# A minibinder against a GNAT family acetyltransferase

The target is an acetyltransferase of the GNAT family from Actinomycetes, and the starting design is a 64-residue minibinder. Every structure and outcome here comes from computational prediction, with no binding measured.

Target: MPAGTTAVLIDHHTRVGEFVIQLAPQHRGHGIGTEATHLTLDYAFHITALHCVHLSVLAPNLGAIRAYEHAGFRRIGERRRSGLWLGRRVNDILMDAVPEDFPGESRITAA

Starting design: MKKFKDKSRLILEFTIDEDGVLEMEAPSYPDDNVTPEIKDGTLTLKDEDGKVLEKYPVFKIKLN

The binder's first strand lies alongside a target strand, with Leu10, Leu12, Phe14 and Ile16 making backbone hydrogen bonds to target Ile10, Val8, Thr6, Gly4 and Ala3. Nonpolar binder side chains cover a neighbouring helical face that includes target Ile32, Ala36, Leu39 and Tyr43. The binder's tail reaches target Glu35 and Arg107.

Each candidate applies one or two swaps to the best binder so far, called the working design, and is compared with it.

## 1. F14L and L63M

With F14L and L63M, predicted binding is about the same, and neither is kept. Binder Leu14 retains the backbone bond to target Thr6 but loses the ring's packing against Thr40 and Tyr43. In the binder's tail, Met63 adds target Leu39 to its contacts with Glu35 and Ala36. Both swaps may be harmless, or they may offset each other.

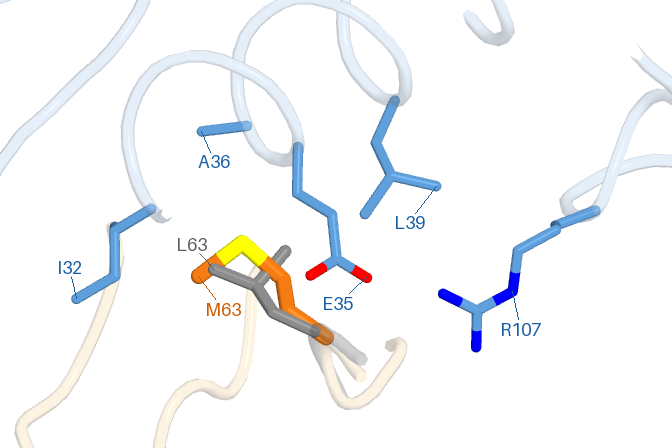
L63M beside target Glu35, Ala36 and Leu39, with the old side chain gray, the new one orange and target residues blue. Only one of the repeated predictions is pictured each time, with dashes for its possible hydrogen bonds; a bond that most other predictions lack is treated as absent in the text.

## 2. F59L

F59L makes the modelled interaction stronger and enters the working design. This binder loop position rests against target Tyr43 and Ile108 both before and after. The contacts leave the gain unexplained, though a smaller nonpolar side chain may fit more comfortably.

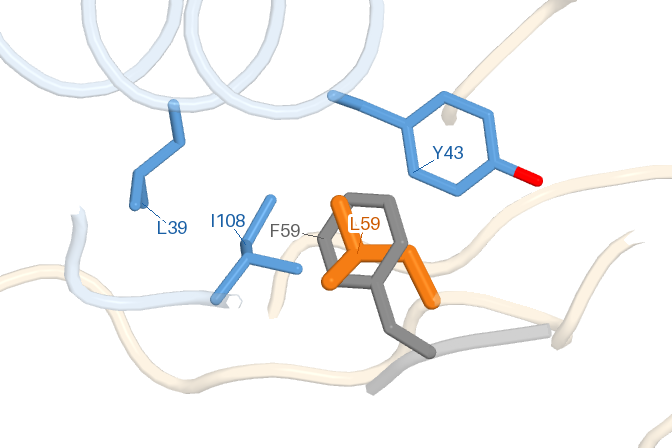
F59L with target Leu39, Tyr43 and Ile108.

## 3. R9N

R9N leaves predicted binding essentially unchanged and is not retained. Binder Arg9 lies across target Leu9, Ile10 and Asp11 and forms a salt bridge with target Glu18, whereas asparagine only grazes Ile10 and Asp11. The salt bridge therefore seems dispensable, as ion pairs competing with water often are.

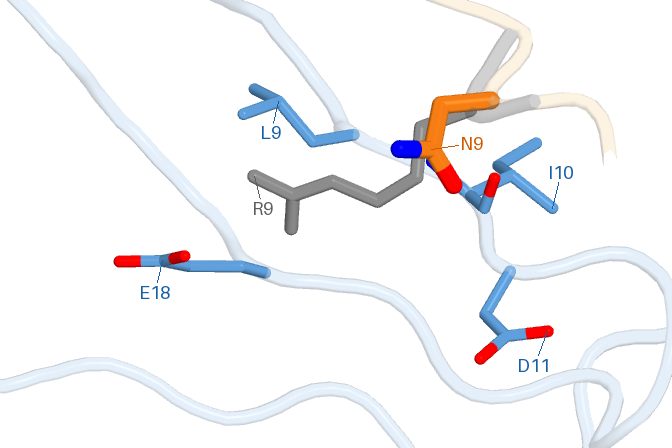
R9N with target Leu9, Ile10, Asp11 and Glu18.

## 4. I16F

The I16F candidate is predicted to bind worse and is set aside. Binder Phe16 preserves isoleucine's contacts with target Ala3, Gly4, Ile32 and Ala36 and adds Thr5 and Leu23. Nearby, binder Leu22 trades target Leu39 for Ala36. The larger ring may be crowding its neighbours, so touching more of the target need not help.

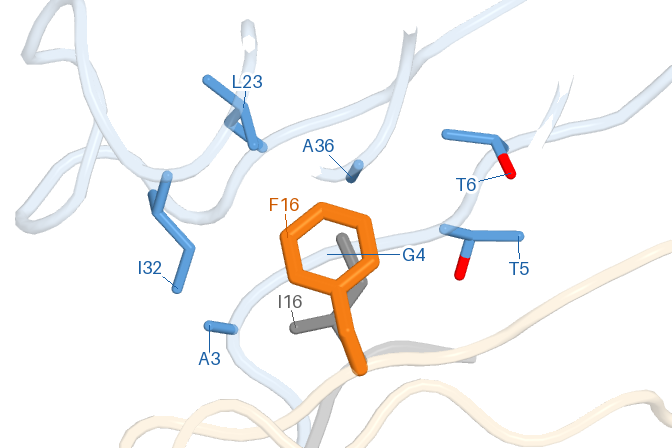
I16F among target Ala3, Gly4, Leu23, Ile32 and Ala36.

## 5. L10K and L63N

Together, L10K and L63N make the modelled interaction much weaker, and both are dropped. Binder Lys10 keeps its backbone bond to target Ile10, but its packing moves to His12. Binder Asn63 leaves target Ile32, Glu35 and Ala36 to touch Leu39 and hydrogen-bond with His38. Lost nonpolar contact at either site could be responsible.

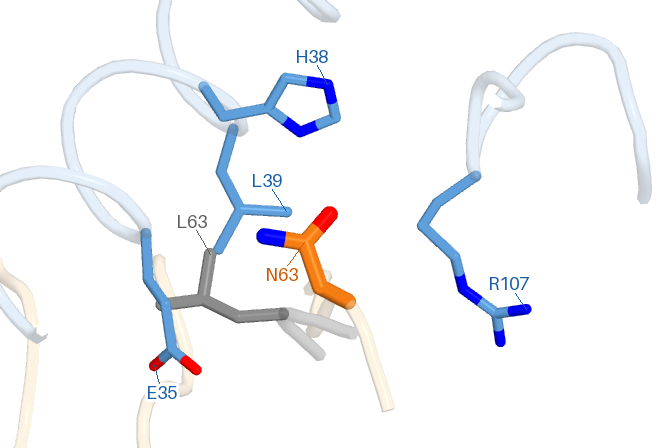
L63N with target Glu35, His38 and Leu39, the old binder laid onto the new pose.

## 6. R9Q and L22I

Predicted binding falls sharply with R9Q and L22I, so the working design stands. Binder Gln9 gives up the salt bridge, while Ile22, on the binder's second strand, contacts target Ala36 instead of Leu39. Binder Lys62 also loses its backbone bond to target Arg107. Since R9N was tolerated, suspicion falls on isoleucine's branching near the backbone, although neither swap is tested alone.

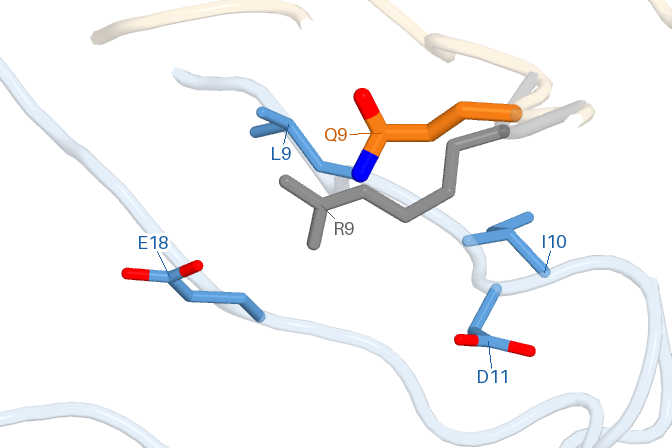
R9Q with target Leu9, Ile10, Asp11 and Glu18.

## 7. A26K and I61V

Combining A26K with I61V gives much worse predicted binding, and the pair is discarded. Binder loop position 26 has no lasting target contact with either side chain. Binder Val61 still touches target Arg107 but exchanges Leu39 for Glu35, and the pose shifts, breaking the Arg9 salt bridge. Valine may be too short to hold the helical face, though the effects cannot be separated.

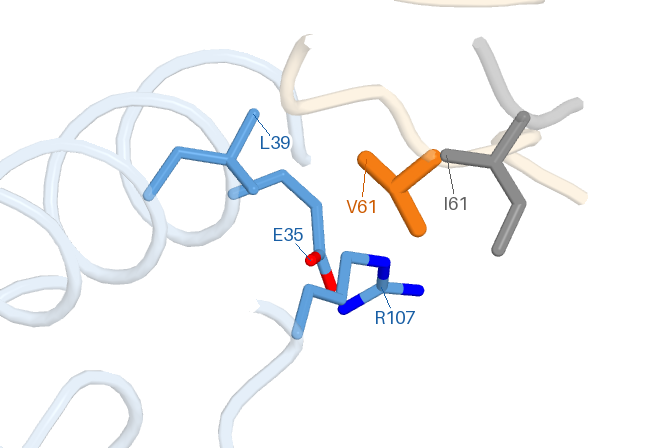
I61V with target Glu35, Leu39 and Arg107, the old binder laid onto the new pose.

## 8. E13I and P57L

The modelled interaction weakens with E13I and P57L, and neither is kept. Binder position 13 only brushes target Thr5, Thr6 and Ala7 in both forms. Binder Leu57 maintains the backbone bond to target Tyr43 but loses proline's packing on Ile47. That loss, or the loss of proline's rigidity, is a plausible cause.

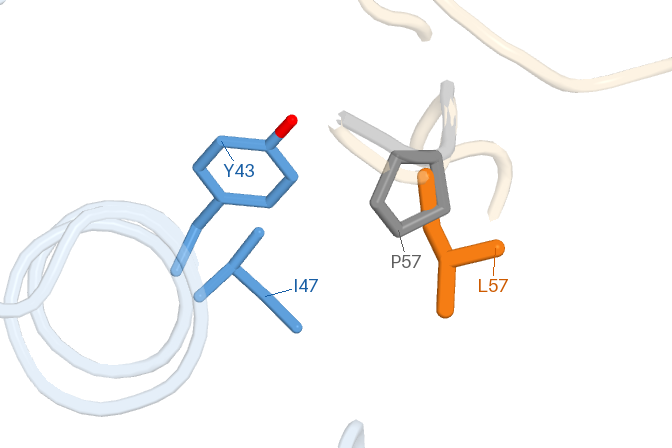
P57L with target Tyr43 and Ile47.

## 9. F14L and I16E

A candidate carrying F14L and I16E is predicted to bind far worse and is dropped. The paired strands slip: binder Leu14 takes over target Ala3 and Gly4, while binder Glu16 moves out to hydrogen-bond with target Met1 and His27. F14L kept its strand partner in candidate 1, which suggests that the charge at position 16 is avoiding the nonpolar site by target Ile32 and Ala36.

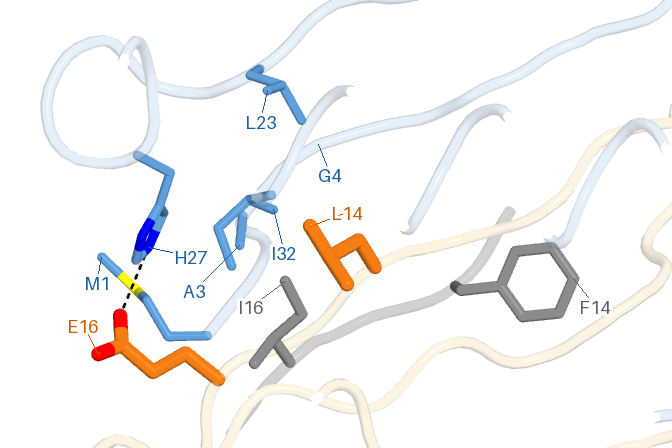
I16E and F14L with target Met1, Ala3, Gly4 and His27, the old binder laid onto the new pose.

## 10. I16E and I61V

Pairing I16E with I61V greatly weakens the modelled interaction, and both are discarded. No reliable placement of the binder emerges, so new contacts cannot be assigned. The replaced isoleucines cover target Ile32 and Ala36, and Leu39 and Arg107, respectively, so the pair may remove support in separate places.

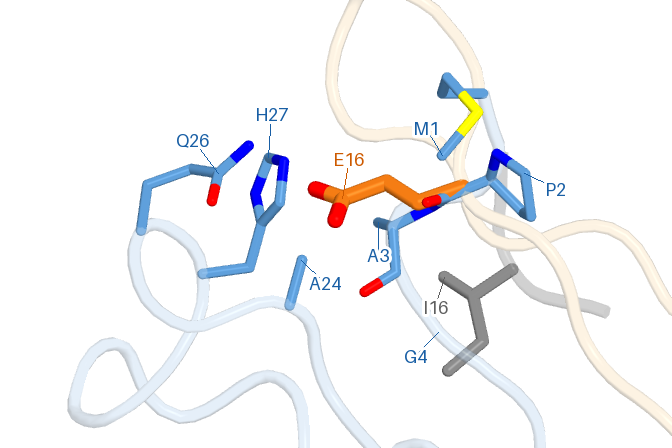
I16E near target Ala3, Gly4 and His27, the variant laid onto the earlier design's pose.

## 11. F14N and N64F

With F14N and N64F, predicted binding is far worse, and the working design stays. Binder Asn14 adds a hydrogen bond to target Thr6 but abandons Thr40 and Tyr43. The binder's last residue, previously just skimming target Glu35 and Arg107, now lies against Ala3, His27 and Ile32, while binder Ile16 loses Ile32 and Ala36. Either polarity at position 14 or the intruding ring could disturb this region.

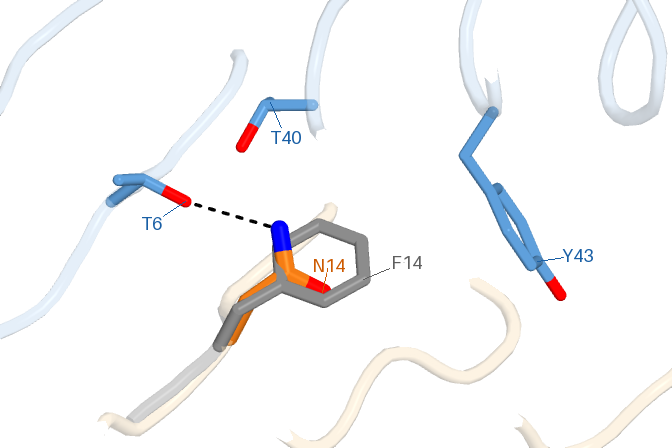
F14N with target Thr6, Thr40 and Tyr43.

## 12. F14T and L63H

F14T and L63H also leave the modelled interaction much weaker and are not kept. The binder's position becomes too uncertain to read contacts from. Both swaps put polar groups where nonpolar side chains met the target's helical face. The contrast with candidate 1 suggests that at least one of these positions needs to stay hydrophobic.

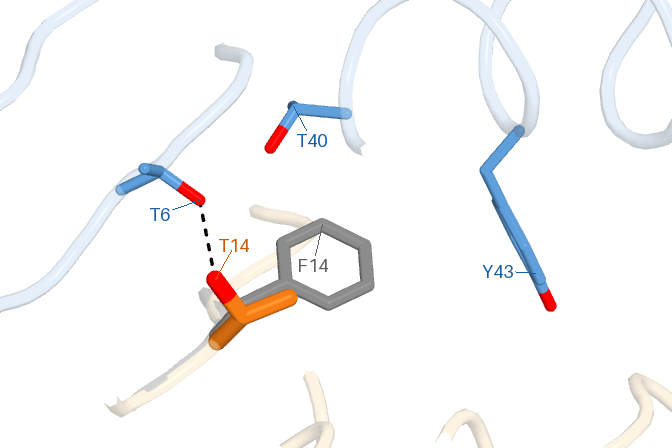
F14T with target Thr6, Thr40 and Tyr43.

## 13. T15V and Y29D

The candidate with T15V and Y29D is predicted to bind better and becomes the working design. Binder Val15 lightly touches target Pro2 as well as threonine's neighbours, Gly4 and Thr5. Binder loop position 29 has no persistent target contact before or after. Elsewhere, binder Asn64 gains a hydrogen bond and packing with target Glu35. Valine suits a strand, but the contacts do not show which swap helps.

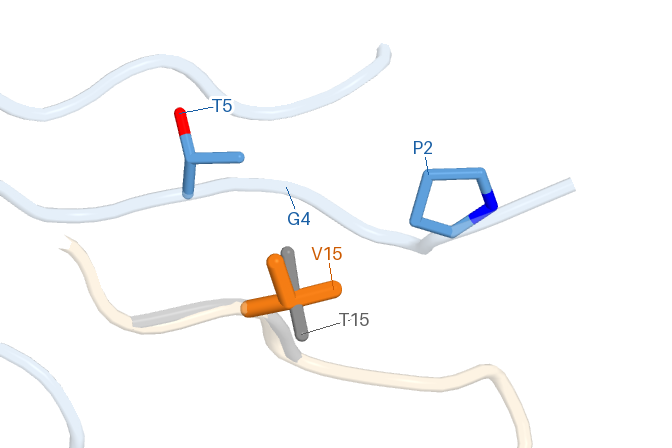
T15V with target Pro2, Gly4 and Thr5.

## 14. A26K and S28T

A26K and S28T strengthen the modelled interaction, and both are carried forward. Neither binder loop position contacts the target consistently, yet binder Asp29 now hydrogen-bonds with target His12, and binder Asn33 settles against it too. The swaps probably act indirectly by adjusting the loop. Lys26 is evidently acceptable in this setting, which points further toward I61V as the problem in candidate 7.

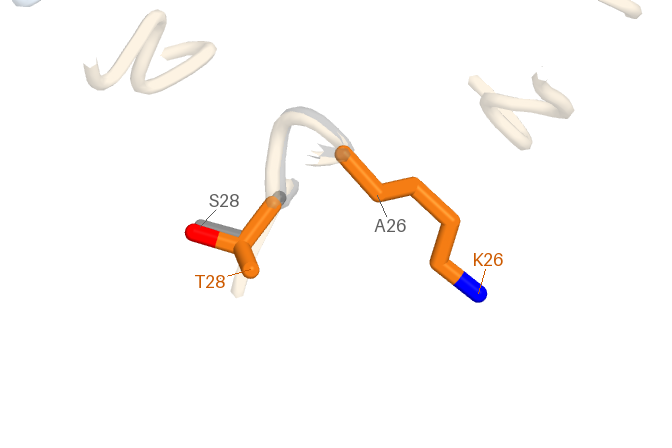
A26K and S28T, with no target residue close enough to be drawn.

## 15. L22M and P30T

L22M with P30T makes little difference to predicted binding, and neither is adopted. Binder Met22 keeps target Leu39 and adds Ala36 and Thr40, while binder position 30 stays clear of the target. Binder Ile16 loses target Ile32 and binder Asn33 loses target His12, perhaps cancelling any benefit.

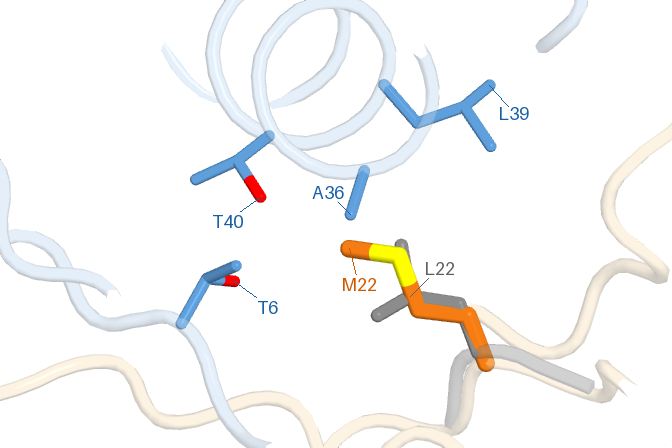
L22M with target Ala36, Leu39 and Thr40.

## 16. D17E and P30T

Under D17E and P30T, the modelled interaction holds about level, and the working design is unchanged. Either acid at binder position 17 only grazes target Pro2 and Ala3, and Thr30 again makes no lasting contact. Binder Asn33 loses target His12 as binder Ser8 gains a backbone bond to it, apparently an even exchange.

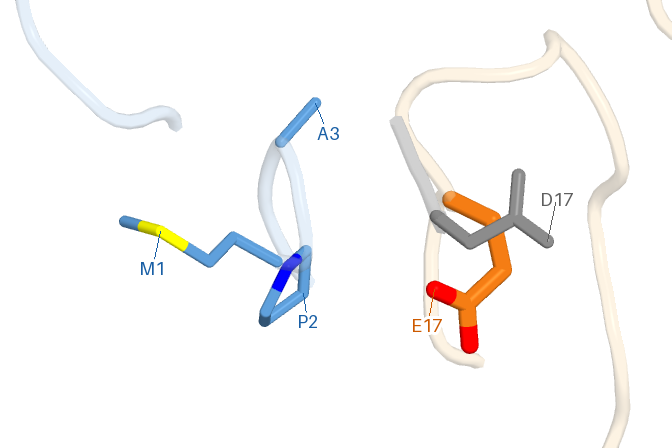
D17E with target Met1, Pro2 and Ala3.

## The resulting design

The best design is candidate 14, carrying T15V, A26K, S28T, Y29D and F59L. It is predicted to bind far better than the start, with a confidently modelled interface.

Final design: MKKFKDKSRLILEFVIDEDGVLEMEKPTDPDDNVTPEIKDGTLTLKDEDGKVLEKYPVLKIKLN

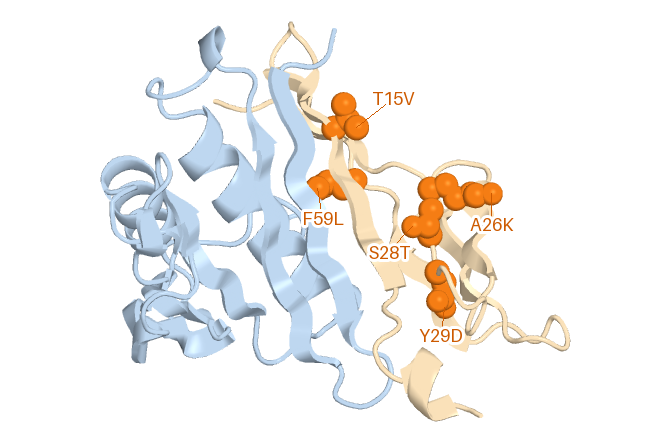
The final complex, with the target pale blue, the binder pale orange and side chains that differ from the start as orange spheres.

## What this target wants from a binder

The predictions favor a binder strand paired in register with the target's strand from Ala3 to Ile10, through binder positions 10, 12, 14 and 16. Isoleucine suits position 16, where phenylalanine does worse and both glutamate candidates fare badly. Position 14 appears to want a sizeable nonpolar side chain.

Along the target's helical face, they favor binder Leu22 or Met22, Pro57, Leu59, Ile61, and Leu63 or Met63, covering target Ala36, Leu39, Tyr43 and Ile47. Polar groups at 14 or 63, isoleucine at 22 and valine at 61 are best avoided, though that evidence comes from paired swaps.

At the edges, the binder's Arg9 salt bridge appears optional, while the favored design has Asp29 hydrogen-bonding to target His12 and Asn64 to target Glu35. Overall, the predictions favor keeping the strand pairing and nonpolar packing intact while refining the loops around them.